The target is molybdenum cofactor biosynthesis protein A from Blautia, or possibly one domain of it.

Target sequence: MNVAIITWGDESRILYDLLHRNGYNIVCIIEDNNCKWDLRYKEAPIVSSGKGAVMFEAGSIEKFIVPSLDEQLNYRAEKMISAYGIDLDNLLYAPIETLKGELSDDEKIAKICLYTERTELETMEIHAAEHCNLNCKNCSMFCGLVETCDFPCYQEFEEGIKQLKNFFPHIKKFRIIGGEPLLNPELDKYIRLIRNVYPYTDIRLISNGILVTKMSDQLIQTIIDNDVTFIVTQYISLKHSIDEINRFLSKTGIRYIVTEAVLEFQKIYNALGDSDIDENFYRCHWKGSCATMYGTKIATCYVPFVIHYLSDKFNLAIEETGKIDLMEEGLTAQEIIKRMHTPFDMCRYCAPKGNWTEWERLPDKNNTTIQDWSI

Starting minibinder: SDRERFMKLSNKLIDLYFEMKKSGNYDEEVIEEQRELIEELEKIPGQPQEYMEAVDVIDKKLNQ

In silico complex, binder last:
């Protein structure tokens, strides 16, 4: 089989060697960094995506293969070939973590699949609360605009996660976030449900740390028993409490990480809604890595689930798009993957290029302007 | 250098080719611009065969 590898790197060398010793012809390695175009890996030249597309059109390349390290690399490969009108049925995914293991060559090659054959999600996250006990300026989830306690419905989540399992038997990482998840009195039920539905998923609980020392013994034991990793985001507001938080957590037996200090927030929204959808979608480092579930619905990022807080506060006419209803009649895992990999209208309201500001508290929750949330 | 000029012109050719296909605009002026680039590219000496392959494919497609 005549193939091209997307992109250049250490994983591409592993994939090349596997394919080459198993009778594949690696026509080229595709990389758009022009500083690499003078290089070769063994018999394969490193070429632009445009040259790869011409070779595909000529029949010299039958399939493209991406060493599937993460979803951002997958999205880049998909963008590269789609820009030339090449159908994604011509892109194969080599799960690179499996390729590094002790499998036989035949087993490794059998793991290379079409995107429509994928049955695993890299990540999924849920909001255990939309409100927060920290009033951050430029919060990307608009927590300072949530005027009431706002908890998800456990029953809807239970229905949603069971249906999600039917589509995707495996999820590598399941994150519990929100505004502040420790505000949810039912958090232990959510943890147990996730572990029951996904016995092997990496469960991450992410908190601003303010309520860590007030966690109940029952919640602490639930975190331990369900093999949850507790992550404390070190906002500046924790500066005077971080030693106490470390002492408390170290005594509990919880596996935990305290992040490096968060000194800046990025303004990621464009409330004018005049951004280029395709450019934003394919440049966005949050899509796929922040895939979000709320109730019985999912999206490739959290924005569809939170944008209404902004639009309601400032009377903006924003039609919410990008949600996939898991209960939709006739829905397949393949259709879900397709929609999650497709640019959607909400991307017009994002500005993913750097607009960093120092972390601040919102000075007056009741007298905020659109510029506190948008570029 | 001959190499830098080749890469610049060949990328321009490839971009024009796929823009033509995407738009469906096969006007003689668009095709002639590509043919002029191909003639220029063929005059640049010493380029590796893999870099010439894409130019040759486009040349054949334009003559169909």
């Amino acid at each position: 089989m005549n193939v091209a590898i997307i992109t250049w790197g250490d994983e591409s060398r592993i994939l090349y060697d596997l394919l080459h010793r198993n009778g594949y012809n690696i026509v080229c390695i595709i990389e758009d960094n022009n500083c690499k175009w003078d290089l070769r890996y063994k018999e394969a030249p490193i070429v632009s995506s445009g040259k790869g597309a011409v070779m595909f059109e000529a029949g010299s390349i039958e399939k493209f293969i991406v060493p599937s390290l993460d979803e951002q690399l997958n999205y880049r490969a998909e963008k590269m070939i789609s820009a030339y009108g090449i159908d994604l049925d011509n892109l194969l995914y080599a799960p690179i973590e499996t390729l590094k293991g002790e499998l036989s060559d035949d087993e490794k090659i059998a793991k290379i699949c079409l995107y429509t054959e994928r049955t695993e999600l890299e990540t999924m996250e849920i909001h255990a609360a939309e409100h927060c006990n920290l009033n951050c300026k430029n919060c990307s989830m608009f927590c300072g605009l949530v005027e009431t306690c706002d908890f998800p419905c456990y029953q809807e989540f239970e229905e949603g996660i069971k249906q999600l399992k039917n589509f995707f038997p495996h999820i590598k990482k399941f994150r519990i976030i929100g505004g502040e998840p420790l505000l949810n009195p039912e958090l232990d039920k959510y943890i147990r449900l996730i572990r029951n539905v996904y016995p092997y998923t990496d469960i991450r609980l992410i908190s601003n740390g303010i309520l860590v020392t007030k966690m109940s013994d029952q919640l602490i034991q639930t975190i331990i028993d369900n093999d949850v990793t507790f992550i404390v985001t070190q906002y500046i507001s924790l500066k005077h409490s971080i030693d106490e938080i470390n002492r408390f957590l170290s005594k509990t037996g919880i596996r935990y990480i305290v992040t490096e200090a968060v000194l800046e927030f990025q303004k990621i929204y464009n409330a004018l809604g005049d951004s280029d959808i395709d450019e934003n979608f394919y440049r966005c480092h949050w899509k796929g890595s922040c895939a979000t579930m709320y109730g019985t619905k999912i999206a490739t990022c959290y924005v569809p689930f939170v944008i209404h807080y902004l639009s309601d506060k400032f009377n903006l006419a924003i039609e919410e798009t990008g949600k996939i209803d898991l209960m939709e009649e006739g829905l397949t895992a393949q259709e879900i993957i397709k929609r999650m990999h497709t640019p959607f209208d909400m991307c017009r309201y994002c500005a993913p290029k750097g607009n960093w500001t120092e972390w601040e508290r919102l000075p007056d929750k009741n007298n905020t302007t659109i510029q506190d949330w948008s570029i | 250098s001959d190499r830098e000029r080749f890469m610049k012109l060949s990328n321009k050719l490839i971009d024009l080719y796929f823009e033509m296909k995407k738009s469906g605009n096969y006007d003689e002026e668009v095709i002639e611009e590509q043919r002029e680039l191909i003639e220029e590219l063929e005059k640049i000496p010493g380029q590796p065969q893999e870099y010439m392959e894409a130019v040759d494919v486009i040349d054949k497609k334009l003559n169909q």

All structures and binding effects here are predicted by computation, and none has been measured.

Computed against the starting design, I14V+K60E is positive for binding, and this variant becomes the reference. In the binder's first helix, I14 lies against target G50, K51 and V54. The shorter valine keeps G50 and V54, while binder F18 now reaches target G50 and binder E53 reaches target M55. A smaller side chain may let the helices sit closer, but K60E could also contribute, although it makes no lasting target contact.

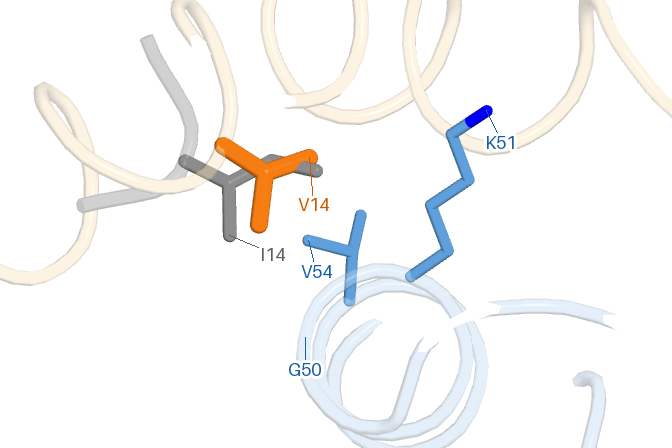
I14V beside target G50, K51 and V54, with the old side chain gray, the new one orange and target residues blue. Each close-up shows one of several predicted models, with close polar atoms joined by dashes; only those that persist from model to model count as bonds in the text.

The predicted effect of M7F+Y51R+E53D on target engagement is a large reduction from the reference. In the reference, binder M7 grazes target W37 and K51, while in the third helix binder Y51 rests on target P45 and binder E53 meets target M55 and S60. The variant cannot be placed reliably. Swapping a ring for a charge beside the proline may hurt, but no mutation is isolated.

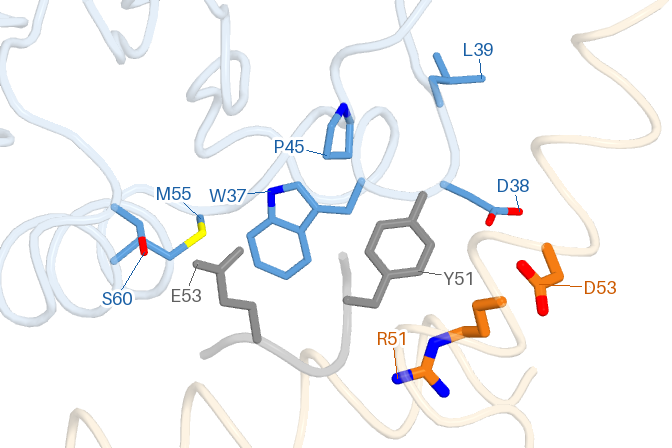
Y51R and E53D overlaid on the earlier pose, near target W37, P45, M55 and S60.

The E53Y+K61N variant's affinity is estimated to be lower than that of the reference. The tyrosine keeps the glutamate's contact with target M55 and its hydrogen bond to target S60, and also leans against S60. Binder position 61 only brushes target E57 with either side chain. Binder F18 loses target G50, so accommodating the ring may shift the helices slightly.

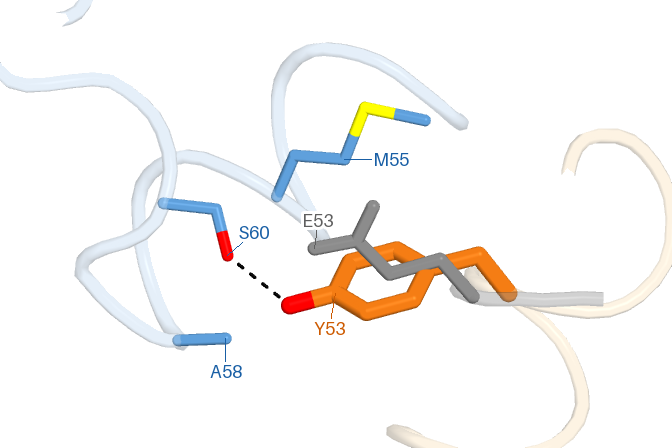
E53Y with target M55, A58 and S60.

Carrying E42R+E50D+V57A, the design is predicted to bind more strongly, and it becomes the reference. Binder D50 keeps the salt bridge to target R40 with a shorter side chain, giving up contact with target P45. Binder A57 only skims target V54 and A58, which the valine lay against, and binder V14 gains target K51. Position 42, in the binder's second helix, has no stable target contact. Trimming the third helix may improve the fit, though the mutations share the credit.

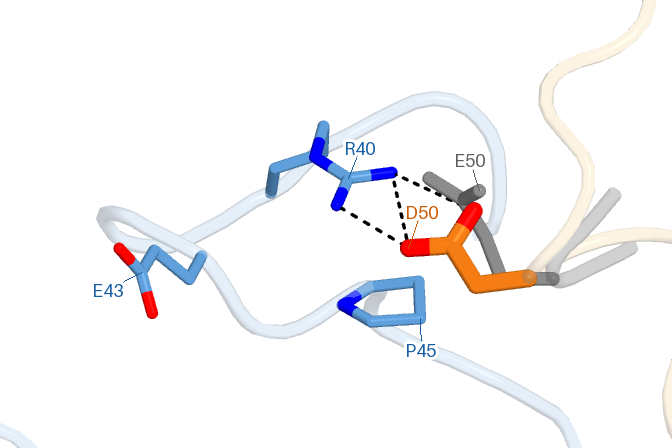
E50D with target R40, E43 and P45.

In silico, the affinity of N11K+Y17K+E53Q falls far below the reference, and no dependable pose emerges. In the reference, binder N11 lies on target W37 and hydrogen-bonds to target S48, binder Y17 touches target V54 and hydrogen-bonds to target E57, and binder E53 meets target M55. Lysines probably copy these combined packing and hydrogen-bonding roles poorly, and K11 could be repelled by target K51.

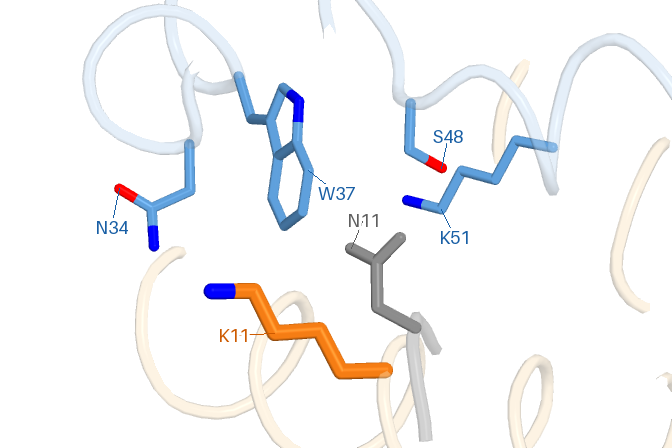
N11K overlaid on the earlier pose, near target N34, W37, S48 and K51.

Computed against the reference, S10D is strongly negative for binding. Binder S10 hydrogen-bonds to target K51, and the aspartate replaces this with a salt bridge and some packing. However, neighboring binder N11 loses its hydrogen bond to target S48. A likely reading is that the larger, charged group disturbs the local fit and costs more to strip of water than the salt bridge repays.

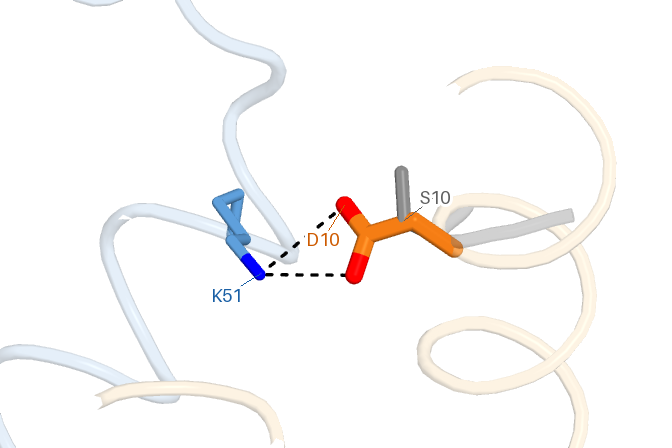
S10D beside target K51.

E53K is predicted to improve target engagement, and the variant becomes the reference. Like the glutamate, the lysine lies against target M55, and elsewhere binder R3 loses its salt bridge to target D38. These contacts do not explain the gain. Lysine's long hydrocarbon stem may suit the methionine, or the charge reversal may help at longer range.

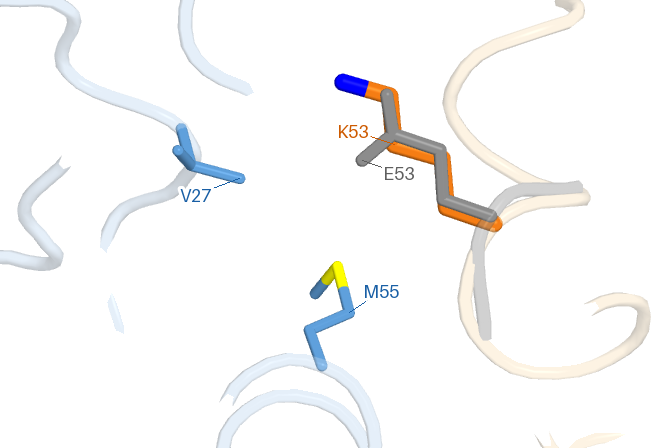
E53K with target V27 and M55.

The affinity of S10D+D50E+K53E is estimated to be far lower than that of the reference. Binder D10 pairs with target K51, and the bond from binder N11 to target S48 is again lost. Binder E50 keeps target R40 and P45 and reaches M55, which binder position 53 now leaves. Binder Y17 shifts its packing from target V54 to E57, and binder R3 regains target D38. S10D may account for much of the drop, though the reversal of E53K probably adds to it.

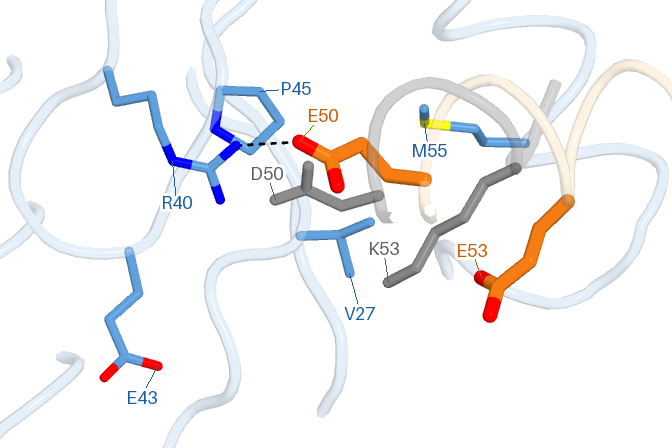
D50E and K53E near target R40, E43, P45 and M55.

Carrying S10G+F18I+I58Q, the design is expected to bind much more weakly, and its placement is uncertain. In the reference, binder F18 nestles among target G50, A53, V54, E57 and Y84, and binder I58 covers target V54. Isoleucine lacks the ring's reach, glutamine is polar, and glycine removes the hydrogen bond to target K51 while tending to loosen a helix. Any of these could be responsible.

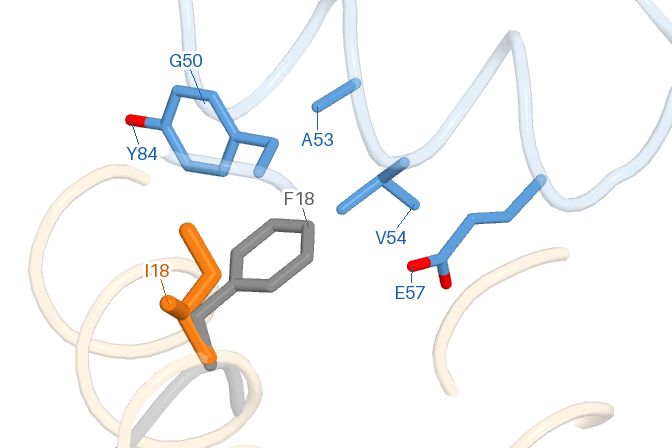
F18I overlaid on the earlier pose, among target G50, A53, V54, E57 and Y84.

In silico, the affinity of S10D+D50E declines sharply relative to the reference. Binder D10 again bridges to target K51 while binder N11 lets go of target S48. Binder E50 loses the salt bridge to target R40 and only grazes P45 and M55, and binder K53 comes off target M55. Both helices appear disturbed, so D50E may compound the cost of S10D.

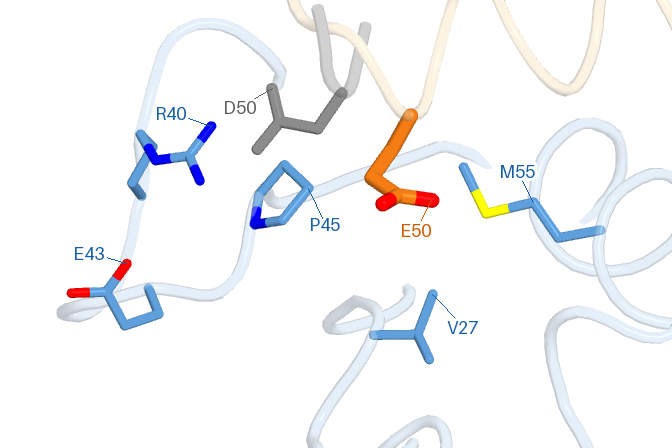
D50E near target R40, E43, P45 and M55.

Computed against the reference, R3K+F18Y+A54Q is strongly negative for binding, with no trustworthy pose. In the reference, binder R3 just reaches target D38, binder F18 fills the site beside target Y84, and binder A54 sits against target K51 and V54. An added hydroxyl at 18 or a longer polar side chain at 54 could crowd these spots, but the effects cannot be separated.

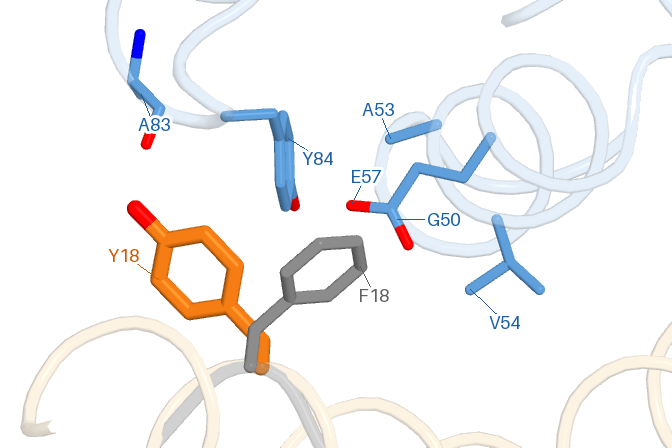
F18Y overlaid on the earlier pose, near target A53, V54, A83 and Y84.

The modelled effect of K53V on target engagement is a large reduction from the reference. The binder adopts a different pose, in which V53 meets target K287 and H341 instead of M55. A short, branched side chain may be unable to reach the methionine, and valine is also less favorable in a helix than lysine.

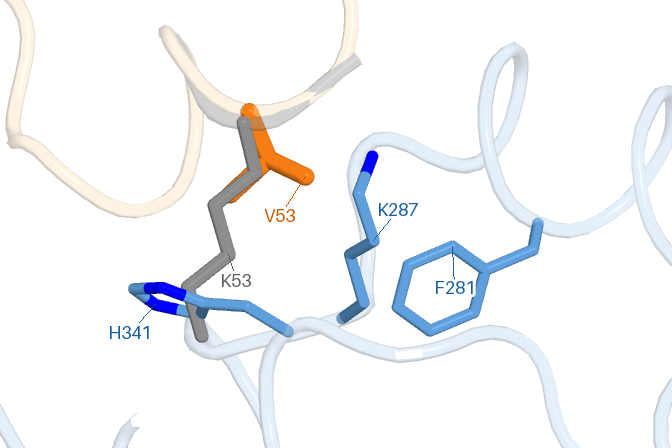
K53V near target F281, K287 and H341, with the old binder overlaid on the new pose.

Tested alone on the K53-bearing reference, S10D is estimated to have much lower affinity. The salt bridge to target K51 forms and binder R3 regains target D38, but binder N11 loses target S48 and binder V14 loses target K51. The repeated pattern suggests that serine suits this position because it bonds to the lysine without displacing its neighbors.

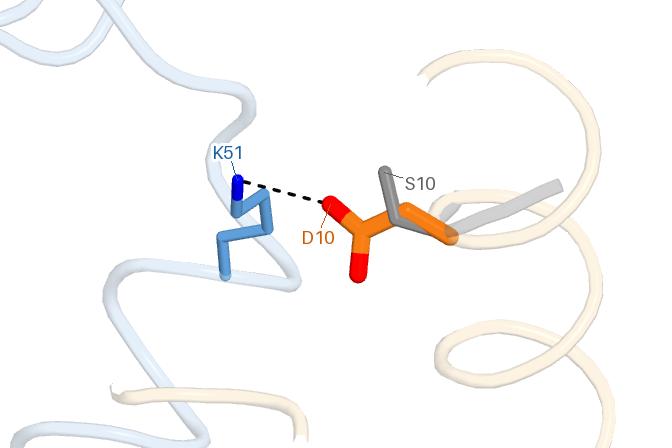
S10D next to target K51.

Carrying R3Y, the design is predicted to be a far weaker binder than the reference, and it has no reliable placement. Binder R3 makes only glancing contact with target D38, so the contacts hardly explain a loss this large. Its positive charge may help orient the binder near that acidic loop residue, or the ring may fit poorly.

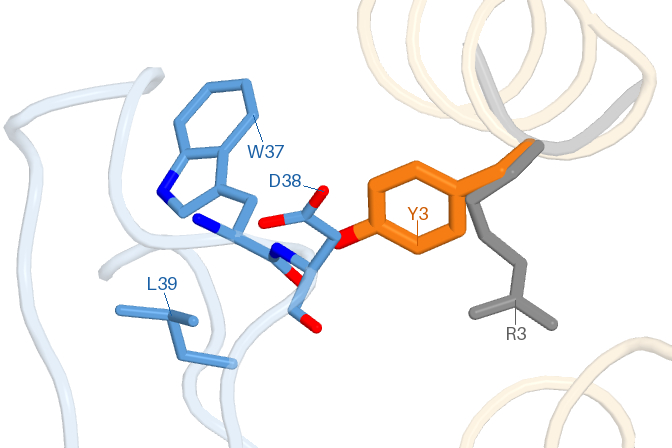
R3Y overlaid on the earlier pose, near target W37, D38 and L39.

In silico, the affinity of D50E+A57V drops far below the reference. Binder E50 keeps target R40 and P45, and binder V57 presses more fully against target V54 and A58, but binder V14 loses target K51. This variant reverses two of the mutations in E42R+E50D+V57A, which suggests that at least one of the shorter side chains matters, perhaps by letting the first helix settle closer.

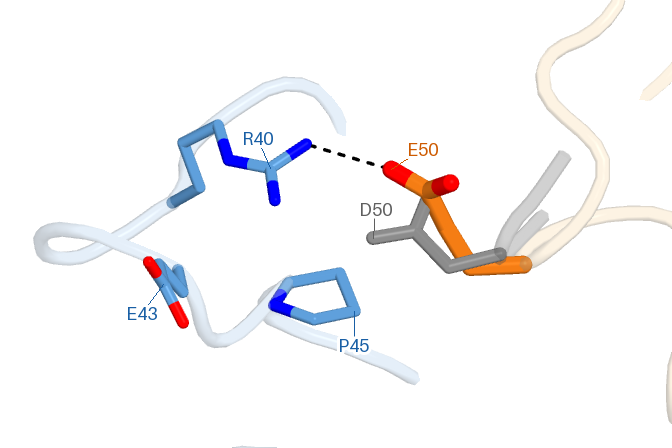
D50E with target R40, E43 and P45.

Computed against the reference, S10D+A57V is strongly negative for binding. Binder D10 pairs with target K51, binder V57 leans on target V54 and A58, and binder R3 regains target D38. Binder N11 and V14 lose target S48 and K51, respectively. S10D causes the same losses alone, so the valine evidently does not rescue it, and its own cost is unclear.

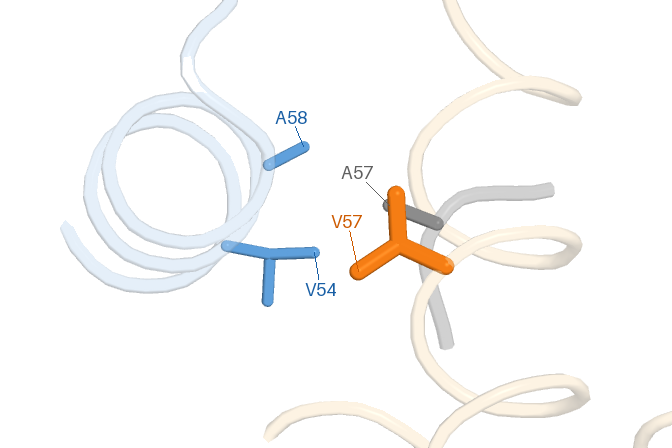
A57V beside target V54 and A58.

The best design overall carries I14V+E42R+E50D+E53K+V57A+K60E. It is predicted to bind far better than the starting design, with a confidently modelled interface.

Final sequence: SDRERFMKLSNKLVDLYFEMKKSGNYDEEVIEEQRELIEELRKIPGQPQDYMKAVDAIDEKLNQ

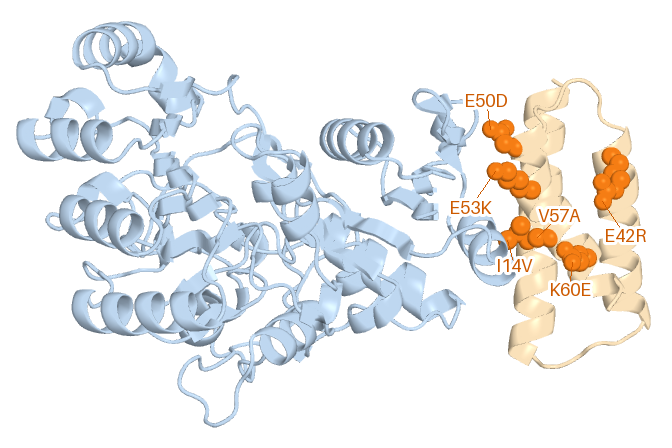
The final complex, with the target pale blue, the binder pale orange and side chains that differ from the start as orange spheres.

The predictions favor a close, mostly nonpolar fit of the binder's first and third helices around the target helix bearing G50, K51 and V54. On the binder, that means aromatic F18 reaching target Y84, compact V14 and A54, hydrophobic I58 and a small residue at 57. Toward the edges, binder M7 and N11 cover target W37, and binder Y51 covers target P45. Most of these preferences rest on contacts and combined mutations, so they remain tentative.

Among polar residues, the predictions favor binder S10 for target K51, binder N11 for target S48, binder Y17 and K21 for target E57, and binder D50 for target R40. Single mutations give the firmest guidance: lysine over glutamate or valine at binder position 53, beside target M55, serine over aspartate at 10, and arginine over tyrosine at 3. The predictions also argue against enlarging binder positions 50 and 57 together, and against adding a salt bridge or extra packing where it disrupts neighboring contacts.